Designing a minibinder against a PemK/MazF family toxin

A binder for this site had to cover exposed hydrophobic side chains while also accommodating the charges and backbone groups among them, which are costly to take out of water without a partner. The target was a type II toxin-antitoxin system PemK/MazF family toxin from Actinomycetota, and the binder was an 81-residue miniprotein. All structures and binding outcomes here were predicted by a model, and none was measured experimentally.

Target sequence: MNRGDVYSIILPQNAGHEISGKRFAVILQSDAFLPRSVVIIAPTSQSARPIVLRPQIEIGGDITRVVLDQVRAVSIDRLKDHIGTIEVHEQWAIDDAIRALFGLN

Starting binder sequence: EMTIKEDFKEEFPAAFRFLRNLNKALEEAGVEPFSPEEMKKLKAVFAKKQRKNVRRILREEGYSEEEIEELLKELEEIQKQ

The two are predicted to dock like this:
């Protein structure tokens, strides 16, 4: 398990507005802190509005978005199937989105 | 297609959601979270930069000063939440 890995996941229902149910999740946690019993992920969504904090990726030939504004910690037991690993340019897009938030050039 | 104003209104609350959710996730993962003071400073830095971007970009696109100030007021209200 490494940063940028994609897993299938079942996310719990929260108080109304967060992504829940069967999803894909991208591992955001640094490889220096993995493996852990709790991991930091961002869910994906094909219907997410295209904002800076929701960079586009491809999973299994399908276009989707990493919903960084819904970053959360989950138990490793919620990660089901390893789907693959995002491309290097997709990892850079995630890094750039986070960097843009803090005004880093 | 989003308008420039809609882009700002979507990006602003998303940034605050990210900061809040990241800090919660760090704590739950056993990593030292940002202090409340550090979070306040990060939010203030982002809001200041976005206010400058609103003025620059909307002026370039030909929005009136009244329209610009209206958007800045909306963003300030989001910041107070």
């Amino acid at each position: 398990m490494n940063r940028g890995d994609v897993y299938s996941i079942i996310l719990p229902q929260n108080a109304g507005h967060e992504i829940s149910g069967k999803r894909f999740a991208v591992i955001l946690q640094s490889d220096a802190f993995l493996p852990r019993s709790v991991v930091i992920i961002a869910p994906t969504s094909q219907s997410a509005r295209p904002i800076v904090l929701r960079p586009q990726i491809e999973i299994g030939g399908d276009i989707t978005r990493v919903v960084l504004d819904q970053v959360r910690a989950v138990s490793i037991d919620r990660l089901k199937d390893h789907i693959g690993t995002i491309e290097v340019h997709e990892q850079w897009a995630i890094d750039d989105a986070i960097r843009a938030l803090f005004g880093l050039n | 297609e989003m308008t420039i104003k809609e882009d700002f209104k979507e990006e602003f609350p998303a940034a605050f959601r990210f900061l809040r959710n990241l800090n919660k996730a760090l704590e739950e993962a056993g990593v030292e979270p940002f202090s409340p003071e550090e979070m306040k400073k990060l939010k203030a830095v982002f809001a200041k930069k976005q206010r400058k971007n609103v003025r620059r970009i909307l002026r370039e696109e030909g929005y009136s000063e009244e329209e610009i100030e209206e958007l800045l007021k909306e963003l300030e209200e989001i910041q107070k939440q």

Each design added mutations to the best binder so far, called the working design, and was compared with it.

The first design carried N53M, in the binder's second helix, where Asn53 had no consistent contact with the target. It was predicted to bind worse. The model could not place the variant reliably, and with no contact to lose, the interface offered no explanation.

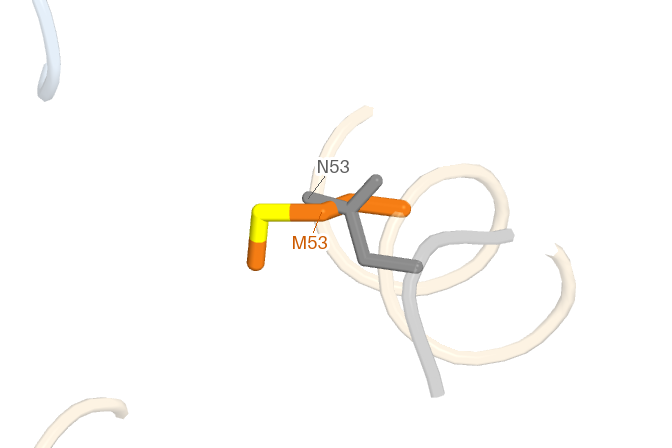
N53M, with no target residue near enough to draw; in the close-ups, old side chains are gray, new ones orange and target residues blue. Dashes in these pictures mark polar contacts in a single prediction; the text goes by what most predictions agree on, which may be fewer bonds.

E10W changed the first helix, where Glu10 lay against the target's Arg49 and formed a salt bridge with it. Predicted affinity fell. The binding geometry became uncertain, plausibly because tryptophan added bulk and removed the charge that complemented the arginine.

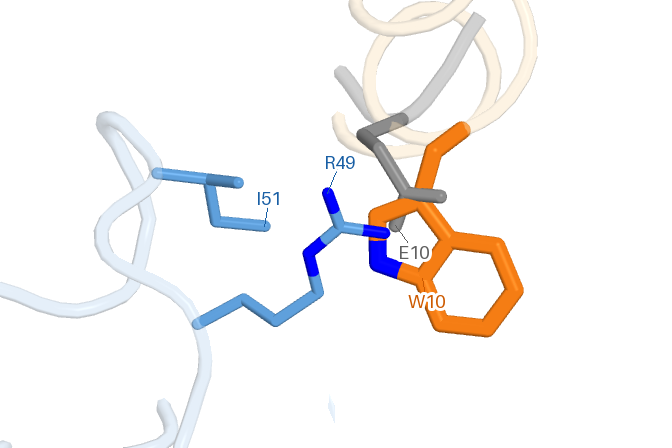
E10W, overlaid on the earlier design's pose, with the target's Arg49 and Ile51.

E10K replaced the same salt-bridging glutamate with lysine. This was predicted to be harmful, and again no dependable pose emerged. Lysine might have repelled the target's Arg49, but the simplest reading of both substitutions was that the negative charge was useful here.

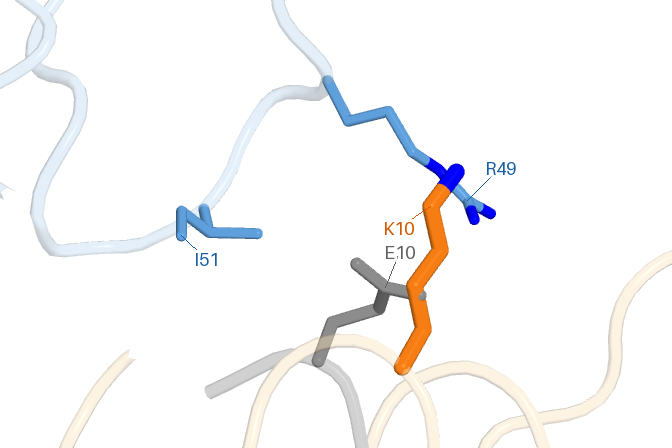
E10K, overlaid on the earlier design's pose, with the target's Arg49 and Ile51.

R17E/N21M altered neighboring turns of the first helix. Arg17 had formed a salt bridge with the target's Asp69, despite sitting near its like-charged Arg54, while Asn21 had hydrogen-bonded to the Asp69 backbone and touched Val71. The design was predicted to bind far worse and could not be positioned with confidence. Glutamate would face another acid and methionine could not replace the hydrogen bond, so either might have been responsible.

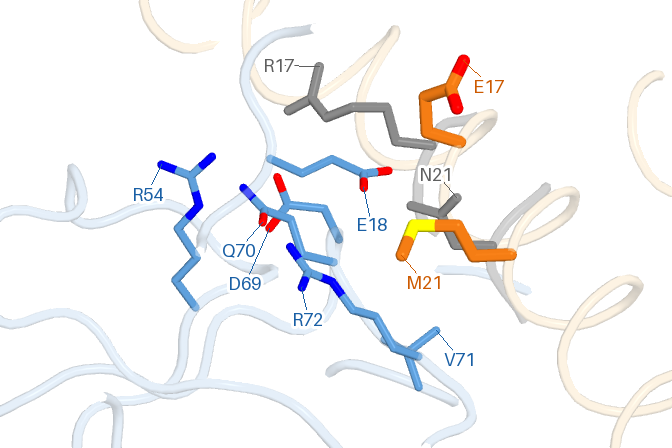
R17E/N21M, with target residues including Arg54, Asp69 and Val71.

F18A removed a ring from the first helix that had nestled among the target's Leu53, Leu68, Asp69, Val71, Ile98 and Leu101. The mutation was predicted to impair binding. No reliable complex resulted, probably because a methyl group left this largely hydrophobic pocket unfilled.

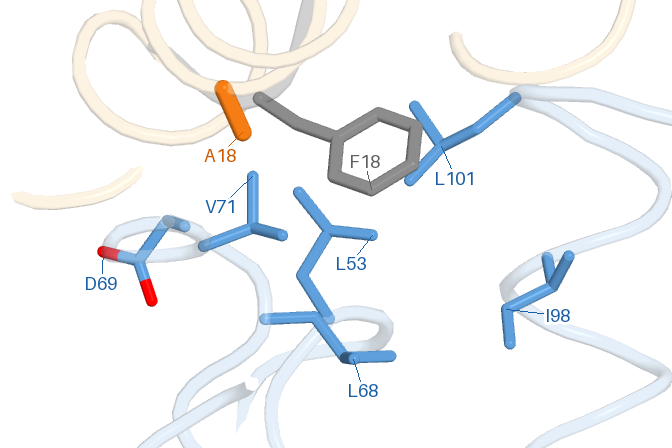
F18A, with the target's Leu53, Leu68, Asp69, Val71, Ile98 and Leu101.

A15G/A25L replaced two alanines in the first helix. Ala15 had grazed the target's Leu53 and Leu101, and Ala25 had rested on its Ile40, Arg72 and Ala73. The pair underperformed by a wide margin in silico, leaving the pose unresolved. Glycine may have loosened the helix, or leucine may have been too large to lie against the target's strands.

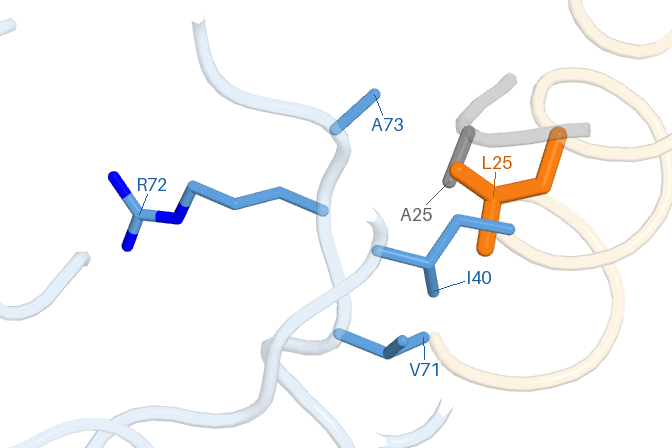
A25L, with the target's Ile40, Val71, Arg72 and Ala73.

E10M/E11R exchanged adjacent glutamates. Glu10 had paired with the target's Arg49, while Glu11 had touched its Ile51 and Val52 and hydrogen-bonded to the Val52 backbone. Predicted affinity fell sharply, and the binder's placement was doubtful. Turning an acidic patch positive beside an arginine was a likely cause, though the mutations' shares were unknown.

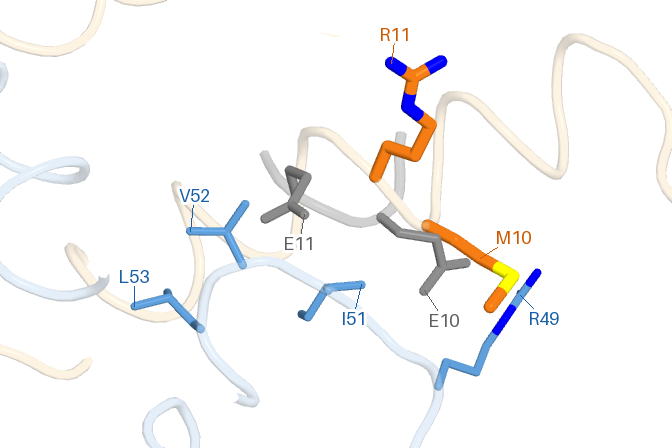
E10M/E11R, overlaid on the earlier design's pose, with the target's Arg49, Ile51, Val52 and Leu53.

V31I/K49N changed Val31, a binder loop residue without a lasting target contact, and Lys49 in the second helix, which had only brushed the target's Ala100 and Gly103. It was predicted to bind better and became the working design. Asn49 hydrogen-bonded to the backbone of the target's Ala100 and Leu101, and Ile31 lightly touched its Gln29, Arg36 and Ile40, although the binder's Leu19 lost contact with the target's Phe102. An amide can satisfy carbonyls exposed at a helix end, which may have helped, but the gain belonged to the pair.

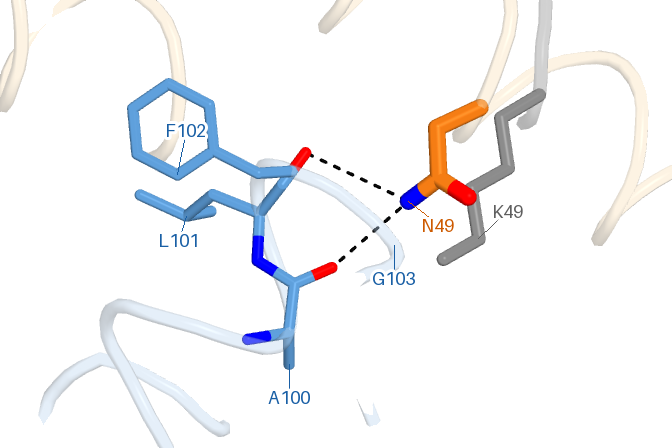
K49N, with the target's Ala100, Leu101, Phe102 and Gly103.

V45M lengthened a side chain in the second helix that had scarcely reached the target's Phe102. It was predicted to improve binding and was carried forward. Met45 now lay against that ring, the binder's Leu19 regained contact with it, and Ile31 settled against the target's Gln29. The longer, flexible methionine probably closed a gap that valine had left.

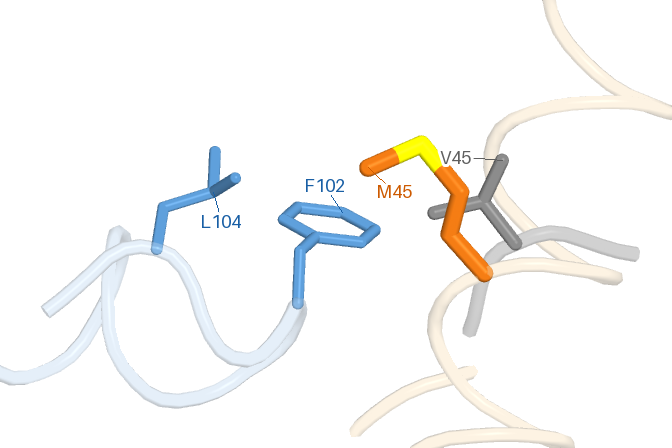
V45M, with the target's Phe102 and Leu104.

N53M was then tried on this working design, in which Asn53 still had no stable target contact. It was predicted to be harmful. Met53 made no lasting contact either, while the binder lost the contacts of Leu19 and Ile31 with the target's Phe102 and Gln29, and the hydrogen bond from Asn49 to the target's Ala100. The effect appeared indirect, and its cause remained unclear.

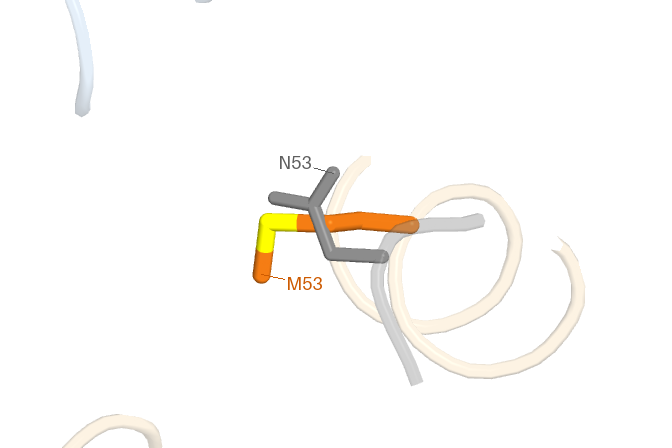
N53M, with no target residue close enough to be shown.

E38K/F46I changed the second helix at Glu38, which had no regular target contact, and Phe46, which had leaned on the target's Leu101 and Phe102. Predicted affinity rose greatly, making this the working design. Ile46 kept both partners, Lys38 made no persistent contact, and Asn49 gained contact with the target's Gly103, while Leu19 again left the target's Phe102. The smaller isoleucine may have let the helix seat more snugly, although the charge reversal could also have contributed.

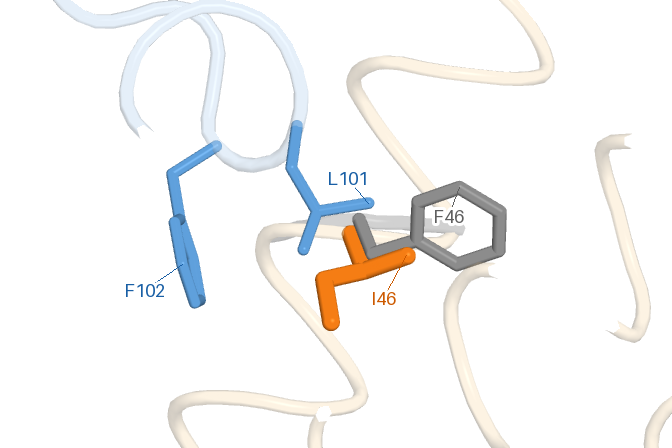
F46I, with the target's Leu101 and Phe102.

N49G removed the binder side chain that had hydrogen-bonded to the backbone of the target's Ala100 and Leu101 and rested against its Phe102 and Gly103. The design was predicted to bind far worse. Gly49 only skimmed the target's Leu101, Phe102 and Gly103. Farther away, the binder's Met2 contact and Asp7 salt bridge with the target's Arg49 disappeared, as did Glu11's contact with the target's Ile51. This single mutation suggested that Asn49 helped anchor the whole binder, though glycine may also have weakened the helix.

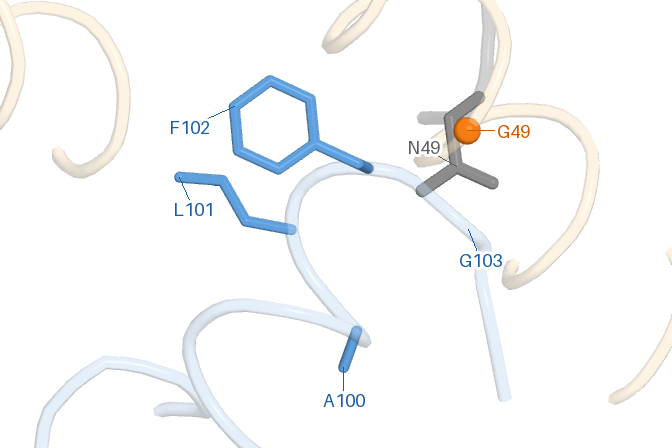
N49G, with the target's Ala100, Leu101, Phe102 and Gly103.

F8M/N49G combined the removal of that hydrogen-bonding asparagine with a change at Phe8, a first-helix residue that did not consistently touch the target. It was predicted to be very harmful, and no trustworthy pose was found. N49G alone could account for a large drop, leaving the effect of Met8 unknown.

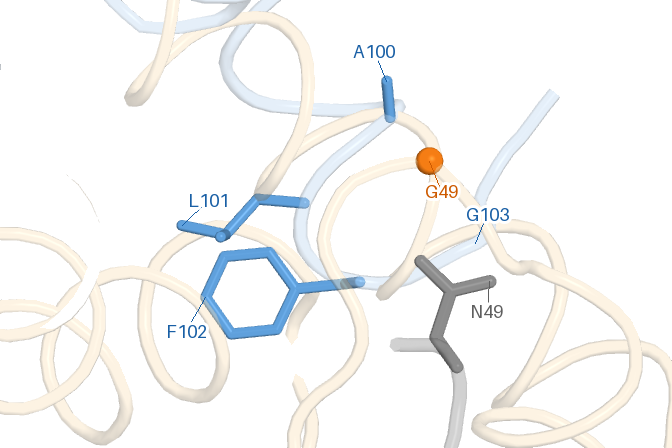
N49G from F8M/N49G, overlaid on the earlier design's pose, with the target's Ala100 through Gly103.

L42M/N49G replaced Leu42, which had touched the target's Phe102 from the second helix, along with the backbone-binding Asn49. It underperformed heavily in silico. Met42 still reached Phe102, but Gly49 merely grazed the target's Gly103. The binder's Glu10 also slipped from the target's Arg49, and Phe18 from the target's Leu53 and Asp69. Methionine evidently did not make up for the missing amide.

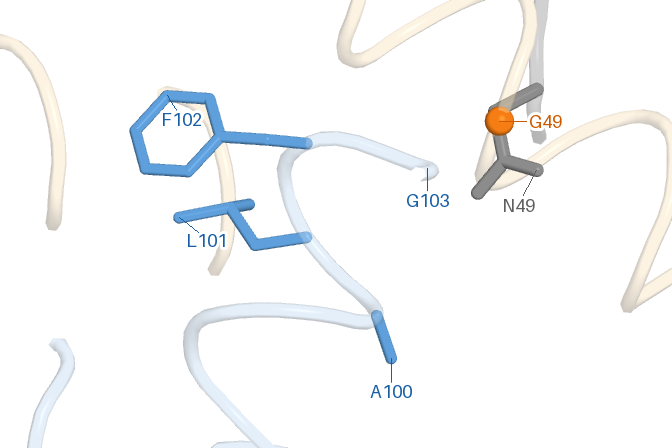
N49G from L42M/N49G, with the target's Ala100 through Gly103.

A25I/I46Y enlarged Ala25, which had sat against the target's Ile40, Arg72 and Ala73, and Ile46, which had met its Leu101 and Phe102. Predicted affinity fell steeply, and the model could not settle on a complex. Either side chain might have crowded the interface. As with A15G/A25L, a larger residue at position 25 accompanied a large loss without being tested alone.

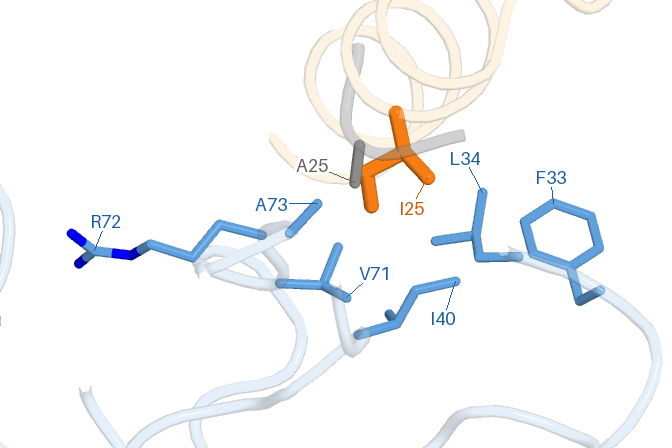
A25I, with target residues including Ile40, Arg72 and Ala73.

E32K/I46F reversed the charge of Glu32, a binder loop residue with no sustained target contact, and restored phenylalanine where Ile46 had touched the target's Leu101 and Phe102. It was predicted to impair binding. Phe46 kept those partners and Lys32 gained none, but the binder's Met2, Ala15 and Phe18 lost contact with the target's Arg49, Leu101 and Leu53, respectively. This fitted the idea that a bulky ring at position 46 shifted the binder, though Lys32 could not be excluded.

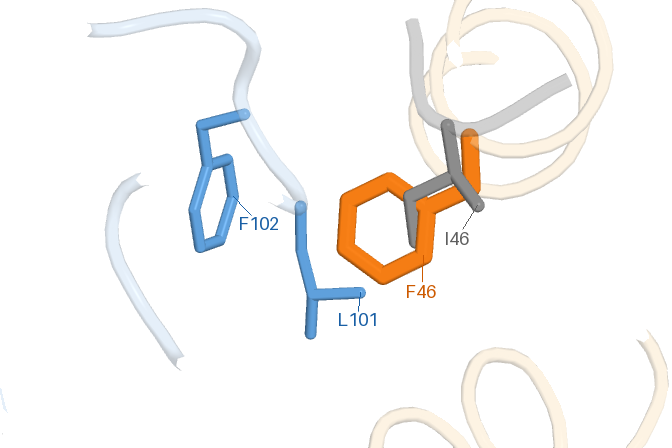
I46F, with the target's Leu101 and Phe102.

E6I/L22E changed the first helix at Glu6, which had been in marginal contact with the target's Arg49, and Leu22, which had lain against its Val71. The design was predicted to bind much worse and had no convincing pose. Burying a carboxylate against valine was a plausible cost, as was removing an acid near the arginine.

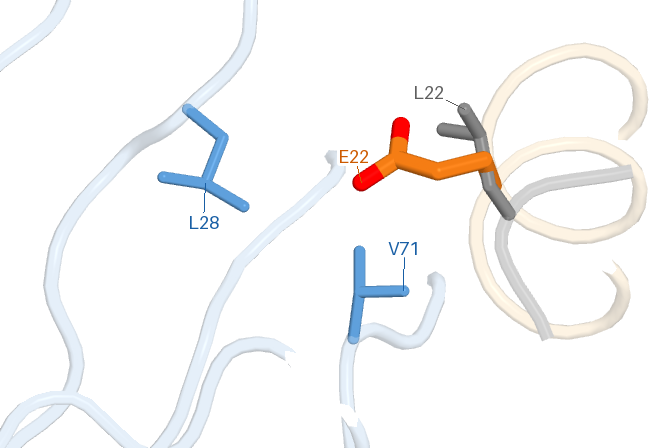
L22E, overlaid on the earlier design's pose, with the target's Leu28 and Val71.

The best design overall carried V31I/E38K/V45M/F46I/K49N. It was predicted to bind far better than the starting binder, with a confidently modelled interface.

Final binder sequence: EMTIKEDFKEEFPAAFRFLRNLNKALEEAGIEPFSPEKMKKLKAMIAKNQRKNVRRILREEGYSEEEIEELLKELEEIQKQ

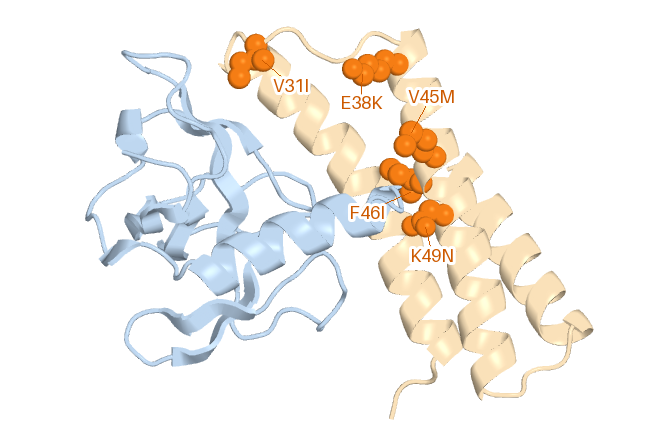
The final complex, with the target pale blue, the binder pale orange and side chains that differ from the start shown as orange spheres.

The predictions favored a hydrophobic center with well-matched polar edges. The binder's Phe18 filled the pocket around the target's Leu53, Leu68, Val71, Ile98 and Leu101, with Leu22 alongside on Val71. From the second helix, Leu42, Met45 and Ile46 covered the target's Phe102, with Ile46 also meeting Leu101. Position 45 favored methionine's reach, while the preference for isoleucine over aromatics at 46, and for alanine at 25, rested only on paired mutations.

At the edges, the predictions favored Asn49 for bonding to the backbone of the target's Ala100 and Leu101, and Arg17 and Asn21 for engaging its Asp69. They also favored acids near the target's Arg49, where Asp7 formed the final salt bridge and Glu10 stayed in contact. They argued against shrinking Phe18, placing glycine at 49, replacing Glu10 with tryptophan or lysine and, for unclear reasons, placing methionine at 53. More tentatively, they disfavored bulk at 25 and a charge at 22.